Sequence changes in a minibinder against a putative gamma-glutamylcyclotransferase

The starting design is a 68-residue minibinder that lays two helices against a putative gamma-glutamylcyclotransferase. All structures and effects on binding described here come from computation, not experiment.

Target sequence: MHSLFVYGTLRPQQPNAHVMERIGGSWKAAYIRGHLQQRGWGAEFGSPGIQLSDSGETVQGYVFISEHLPQYWEELDAFEGDEYQRIPVKVYLENGEMIESLVYALKD

Starting design: DAFAASMAFQRRIFLYFRRRYAEALERERRGIDPEEARRERERYARLMRGAIQRMLVLLILEFVFGDD

The two are predicted to dock like this:
């Protein structure tokens, strides 16, 4: 299974949601744990970046699930840019299920 | 439609960072906290390039991968 957690402009109904719609897949509301930081290219536009932390705050978003993701990782990495890294994350679904996914988090 | 909206958003980001770049450059030229001003100018230059790169990715997704 291939999936990506999004918490900024790639979310449904956000300015860059079309990027994920172009890839094609399904969405589930979810959250991850971390600290939102006023860093990253979207921060001054209401989209701060996350640093992951198991003891951090709840950050709401969506997990995007698609078999097509492997064809697009290079483009997604380029879209987010070098302030971000694509790393593993535990994603918590509304039904209580935890899944292992990926997220673009700020580099240290 | 959605492609055009994403491109317009990146254009707004680019223009905002261009303005901030110009403001930092003016402070640097006038000697107002010039090392901080230089760091900000360099930061906004990188952010402007980032917006251009995101627009290129949008074009690739729309016209290279679109309709496959």
């Amino acid at each position: 299974m291939h999936s990506l957690f999004v918490y900024g402009t790639l979310r449904p109904q956000q300015p860059n949601a079309h990027v994920m719609e172009r890839i094609g897949g399904s969405w589930k509301a979810a959250y991850i744990r971390g600290h939102l930081q006023q860093r990253g290219w979207g921060a001054e536009f209401g989209s701060p970046g996350i640093q992951l932390s198991d003891s951090g705050e709840t950050v709401q978003g969506y997990v995007f699930i698609s078999e097509h993701l492997p064809q697009y990782w290079e483009e997604l990495d380029a879209f987010e840019g070098d302030e971000y890294q694509r790393i593993p994350v535990k994603v918590y679904l509304e039904n209580g299920e935890m899944i292992e996914s990926l997220v673009y988090a700020l580099k240290d | 439609d959605a492609f055009a909206a994403s491109m317009a958003f990146q254009r707004r980001i680019f223009l905002y960072f261009r303005r901030r770049y110009a403001e930092a450059l003016e402070r640097e030229r006038r000697g107002i906290d010039p090392e901080e001003a230089r760091r900000e100018r360099e930061r906004y230059a990188r952010l402007m390039r980032g917006a251009i790169q995101r627009m290129l990715v949008l074009l690739i997704l729309e016209f290279v991968f679109g309709d496959d």

The binder's first helix runs from the target's His18 past Pro15 to a loop carrying Trp41, Glu44 and Phe45. The second helix also meets that Trp41, then crosses a helical surface formed by the target's Val19, Arg22, Tyr72, Glu75, Ala78 and Phe79. Salt bridges join binder Arg20 to target Glu44 and binder Glu62 to target Arg22. Each trial changes the parent sequence, meaning the best design so far, and is compared with it.

Trial 1 makes L58F, in the second helix, and is predicted to bind worse. The binder's Leu58 rests against target Phe79. Phenylalanine keeps that contact and also reaches the target's Asn16, His18 and Val19. Touching more of the target does not help here, perhaps because a rigid ring fits the space poorly. Leucine stays.

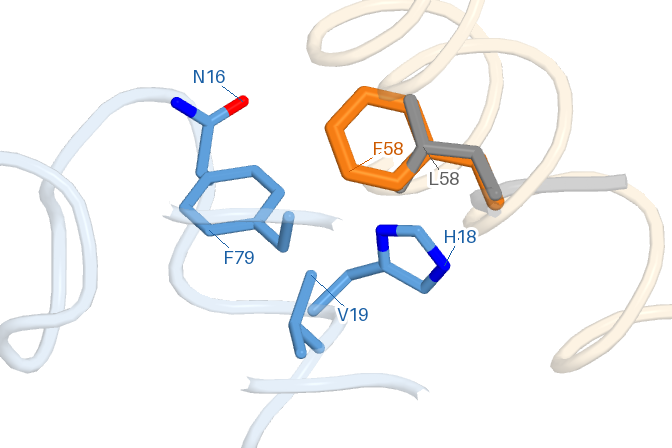
L58F beside target Asn16, His18, Val19 and Phe79, with the old side chain in gray, the new one in orange and target residues in blue. The close-ups each come from a single predicted structure, whose polar contacts are dashed; a bond that most other predictions lack is treated as absent in the text.

In trial 2, L61V leaves predicted binding about the same. Leu61, late in the second helix, lies against target Val19, Tyr72 and Glu75. The shorter valine keeps Glu75, loses the other two and meets target Arg22, while binder Gln10 gains a hydrogen bond to target Asn16. Gains and losses may simply cancel, and the change is not kept.

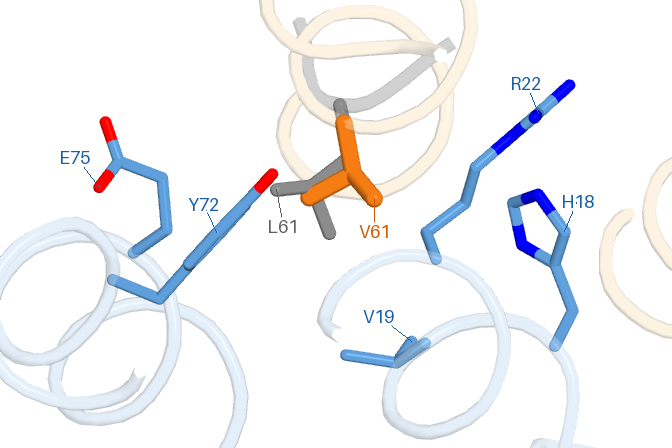
L61V with target His18, Val19, Arg22, Tyr72 and Glu75.

Trial 3 combines A2S/F3Y at the start of the first helix, and the modelled interaction is essentially unchanged. Both original residues touch target His18. Tyrosine preserves the ring contact, whereas serine only grazes the histidine. The added hydroxyls find no hydrogen-bonding partner on the target, and neither change is carried forward.

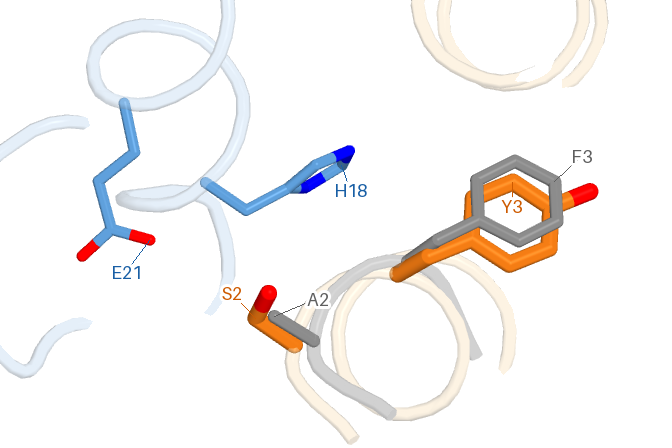
A2S/F3Y near target His18 and Glu21.

Trial 4, R54W/D68I, is expected to be a much weaker binder. In the parent sequence, Arg54 of the second helix lies against target Trp41 and Phe79, while the terminal Asp68 has no lasting contact. The variant cannot be placed reliably on the target, so its contacts are unknown. Position makes Arg54 the likelier cause, though this pair cannot establish that. Both changes are dropped.

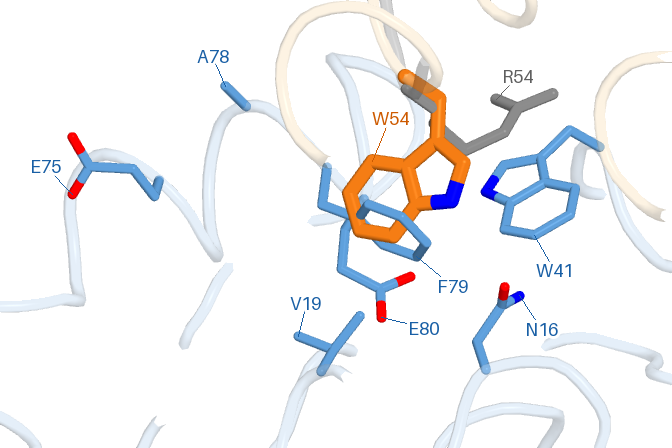
R54W, overlaid on the earlier design's pose, among target Trp41, Glu75, Ala78, Phe79 and their neighbors.

Trial 5 makes R54E alone, which is predicted to impair binding severely. Again the model finds no dependable placement, and this time the loss belongs to position 54. Arginine offers a long chain and a flat, positive end that suit aromatic neighbors such as target Trp41 and Phe79. Glutamate is shorter and brings negative charge toward an already acidic region, which may explain the result. Arginine is retained.

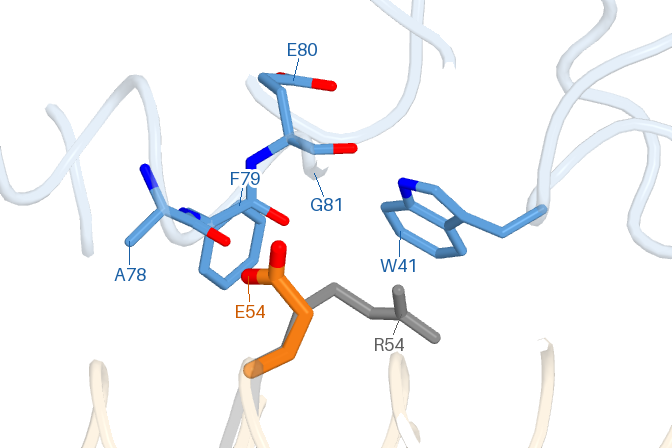
R54E, overlaid on the earlier design's pose, with target Trp41, Ala78, Phe79, Glu80 and Gly81.

With R43Y, trial 6 comes out about level in the prediction. Arg43, in the second helix, only brushes target Glu44, and tyrosine makes similarly faint contact with target Glu83. Exchanging one marginal contact for another appears to matter little, so the parent sequence stands.

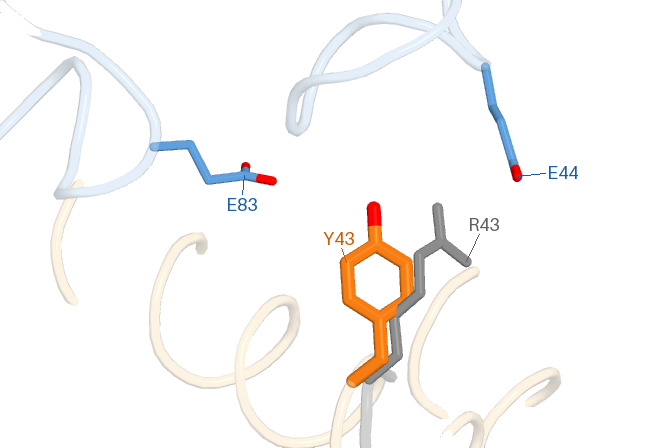
R43Y near target Glu44 and Glu83.

Trial 7 pairs F17V/R54A and falls far behind in the prediction. Phe17, in the first helix, had touched target Phe45, and binder Arg54 had met target Trp41 and Phe79. Both replacements are much smaller, and the variant's position on the target is uncertain. Removing side-chain bulk beside these aromatic residues is a plausible cause, but the two effects cannot be separated. Neither change is kept.

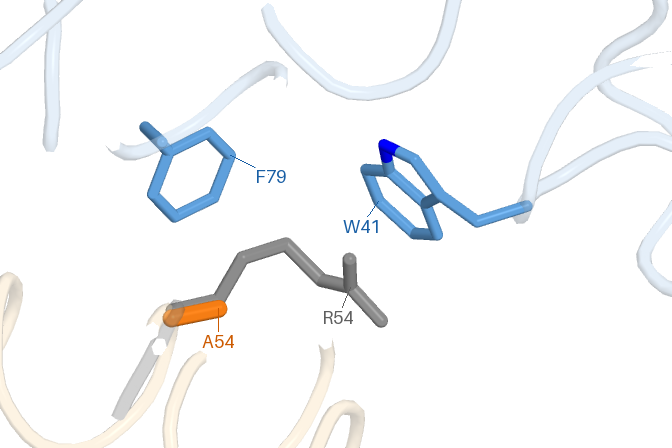
R54A, overlaid on the earlier design's pose, with target Trp41 and Phe79.

For F17D/R43K in trial 8, the modelled interaction gets much weaker, and no reliable arrangement emerges. Lysine preserves the charge of binder Arg43, a position that tolerated tyrosine. Suspicion therefore falls on Asp17, which would replace a ring beside target Phe45 with a negative charge near target Glu44, although it is not tested alone. The pair is discarded.

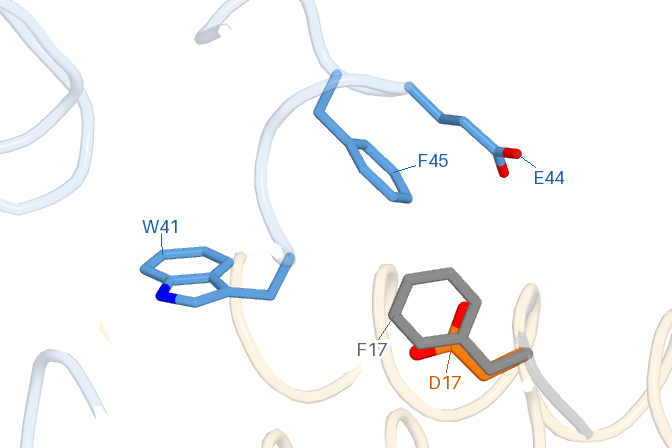
F17D, overlaid on the earlier design's pose, with target Trp41, Glu44 and Phe45.

Trial 9, F17L/V57I, is predicted to bind worse. The binder's Phe17 had met target Phe45, and Val57 in the second helix had nestled against target Glu75, Ala78 and Phe79. Both replacements remain hydrophobic, yet the variant's placement is too doubtful to read contacts from. Leucine may be a poor substitute for the ring, or isoleucine may crowd its site. Both original residues stay.

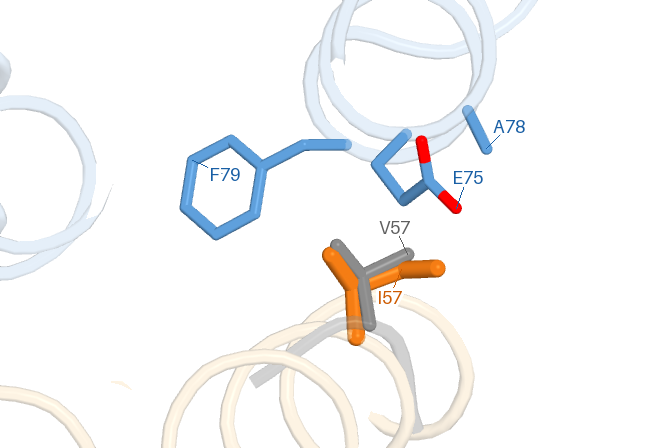
V57I with target Glu75, Ala78 and Phe79.

Trial 10 introduces I13L/L61M and is expected to be a stronger binder. Leu13, in the first helix, touches target Trp41 and Phe45 just as isoleucine did. Met61 keeps leucine's contacts with target Val19, Tyr72 and Glu75 and extends to Arg22 and Ile23, as a long, flexible side chain can. Elsewhere, binder Gln10 hydrogen-bonds to target Asn16, and binder Tyr44 both touches and hydrogen-bonds to target Glu44. Neither change can be credited alone, and both enter the parent sequence.

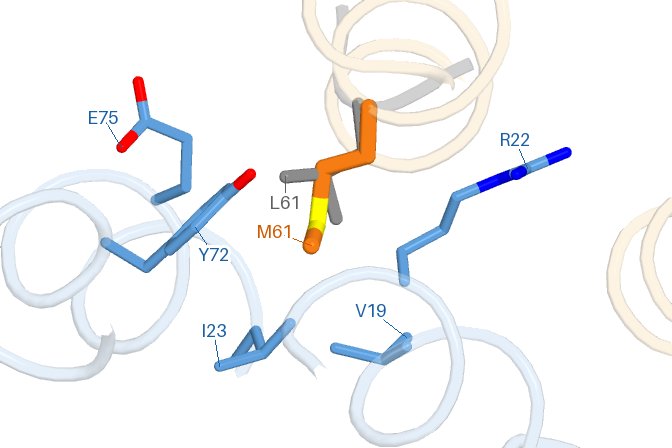
L61M among target Val19, Arg22, Ile23, Tyr72 and Glu75.

In trial 11, F9Y is predicted to improve binding. Phe9, in the first helix, lies against target Thr9, Pro15 and Phe45. Tyrosine keeps the first two but loses Phe45 in this model, and its hydroxyl makes no evident hydrogen bond to the target. A ring with a polar tip might suit this partly polar loop surface, but the contacts do not explain the gain. Tyr9 is carried forward.

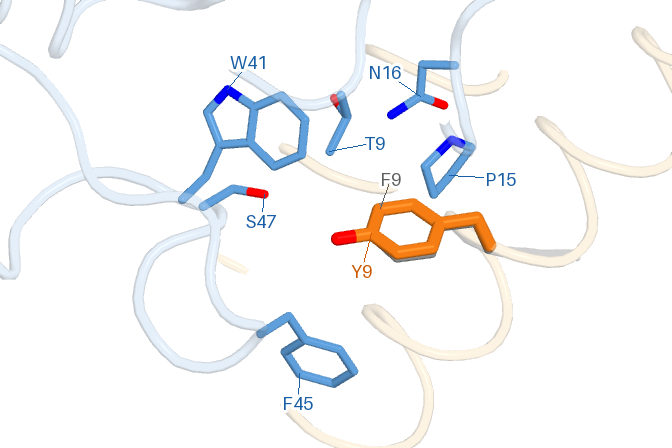
F9Y with target Thr9, Pro15, Asn16, Trp41, Phe45 and Ser47.

Trial 12 makes L58I, and the modelled interaction gets stronger. Isoleucine meets target Phe79, as leucine did, and the differences lie elsewhere. Binder Ser6 gains a backbone-to-backbone hydrogen bond with target Pro15, binder Glu62 touches target His18, and binder Met61 loses target Val19 and Ile23. The altered branching may seat the helices a little differently. Together with trial 1, this suggests that position 58 prefers a compact aliphatic group to a ring. Ile58 joins the parent sequence.

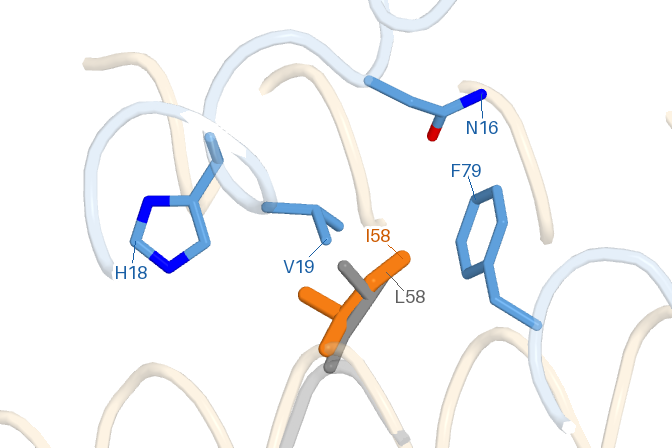
L58I beside target Asn16, His18, Val19 and Phe79.

Y16D, in trial 13, is expected to be a weaker binder. Tyr16 of the first helix hydrogen-bonds to target Glu44 and leans against both it and Phe45. Aspartate still touches Phe45, but loses the hydrogen bond and places its negative charge close to Glu44. Repulsion in place of a hydrogen bond probably accounts for the decline, even though binder Phe17 regains a lapsed contact with target Phe45. The change is dropped.

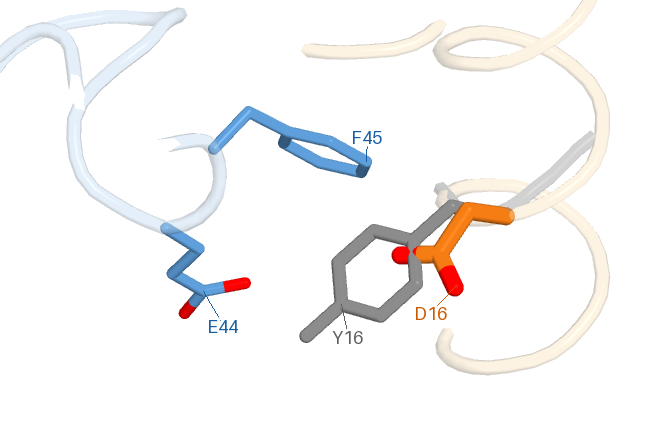
Y16D with target Glu44 and Phe45.

Trial 14, A5R/Y16H, comes out ahead in the prediction. At position 5 in the first helix, arginine only skims target Pro15, as alanine did. His16 keeps the hydrogen bond to target Glu44 and the contact with Phe45, while giving up tyrosine's broader contact with the glutamate. Unlike aspartate, histidine still offers a ring and a hydrogen-bond donor. That may explain why it is tolerated, but the contacts do not reveal the source of the gain. Both changes are kept.

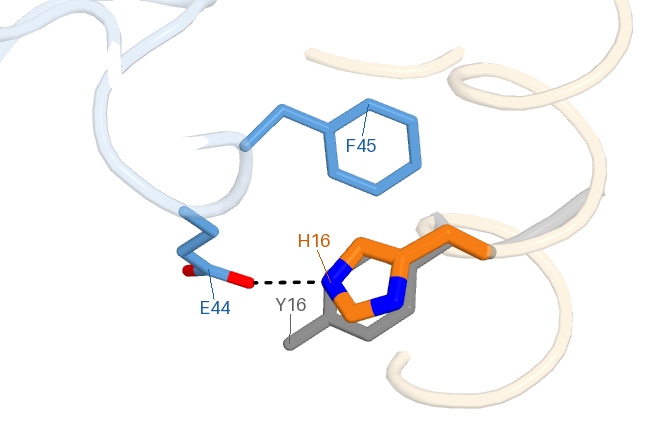
Y16H with target Glu44 and Phe45.

Trial 15 combines Y9V/F65H and is predicted to bind far worse. In the current parent sequence, Tyr9 spans target Thr9, Pro15 and Phe45, whereas valine reaches only Pro15. Phe65, in the binder's tail, touches target Tyr72 and Glu75 and makes a backbone hydrogen bond with Arg22. Histidine keeps Tyr72 and hydrogen-bonds to Glu75, but loses the Arg22 bond.

Binder Ser6 gains a hydrogen bond to the target's Pro15 backbone but loses one to Asn16, and binder Arg12 and Glu62 lose target Phe45 and His18, respectively. Reduced hydrophobic coverage at either changed site could be responsible. Neither change is retained.

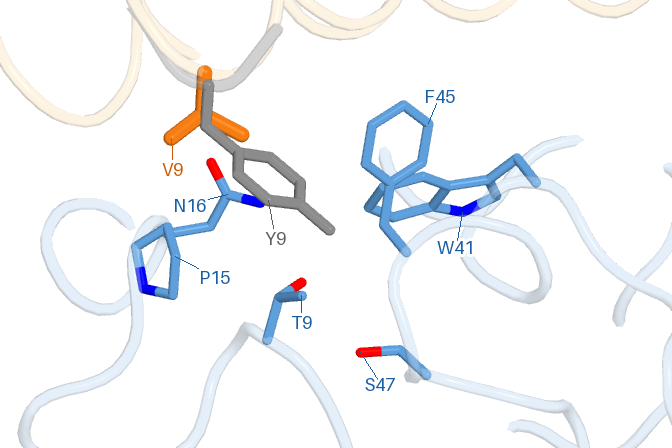
Y9V with target Thr9, Pro15, Asn16, Trp41, Phe45 and Ser47.

In trial 16, R12V/M61D is predicted to impair binding greatly. Val12, in the first helix, touches target Phe45 as arginine did. Met61 had rested against target Arg22, Tyr72 and Glu75, with a backbone hydrogen bond to Arg22. Aspartate trades these for a salt bridge to Arg22 and sits close to the like-charged Glu75.

Binder Ile58 picks up target His18, but binder Phe3 loses it, Ser6 loses its backbone bond to target Pro15, and Tyr9 loses target Phe45. Charge repulsion and lost nonpolar contact plausibly outweigh the salt bridge, although R12V may contribute. Both changes are dropped.

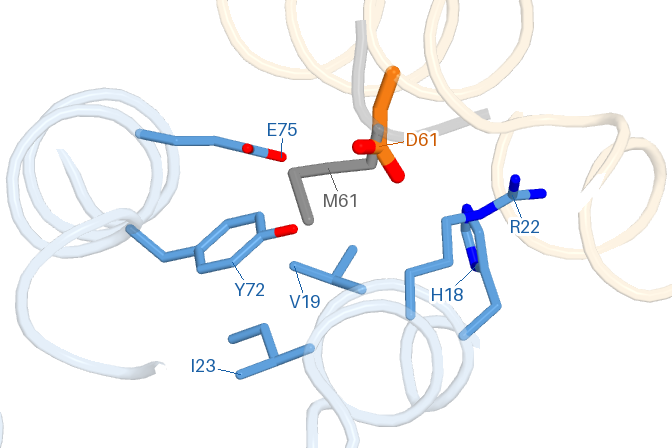
M61D among target His18, Val19, Arg22, Ile23, Tyr72 and Glu75.

The best design overall comes from trial 14 and carries A5R/F9Y/I13L/Y16H/L58I/L61M. It is predicted to bind far better than the starting design, and its interface is modelled with confidence.

Final design: DAFARSMAYQRRLFLHFRRRYAEALERERRGIDPEEARRERERYARLMRGAIQRMLVILIMEFVFGDD

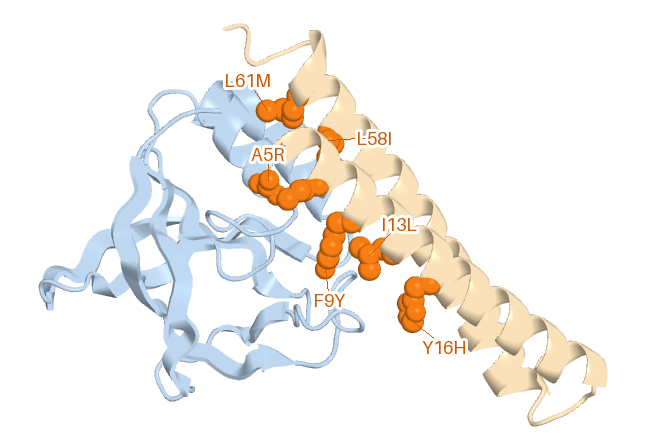
The final complex, with the target in pale blue, the binder in pale orange and side chains that differ from the start as orange spheres.

Along the binder's first helix, the predictions favor tyrosine at position 9 against target Thr9, Pro15 and Phe45, and an aliphatic residue at 13 against target Trp41 and Phe45. Position 16 does best with a hydrogen-bonding ring facing target Glu44, which also receives salt bridges from binder Arg20 and Arg43 and a hydrogen bond from binder Tyr44. Phe17 is prudently kept, since every variant replacing it is predicted to bind worse, though each includes another change.

Along the second helix, the predictions favor arginine at 54 against target Trp41 and Phe79, with compact Val57 and Ile58 beside that phenylalanine. The best design presents uncharged Met61 and Phe65 to target Tyr72 and Glu75, while binder Glu62 pairs with target Arg22. Binder positions 2, 3 and 43 appear more forgiving. The predictions argue against glutamate at 54, phenylalanine at 58 and aspartate at 16 and, less certainly because they come from paired changes, against aspartate at 17 or 61 and a small side chain at 9.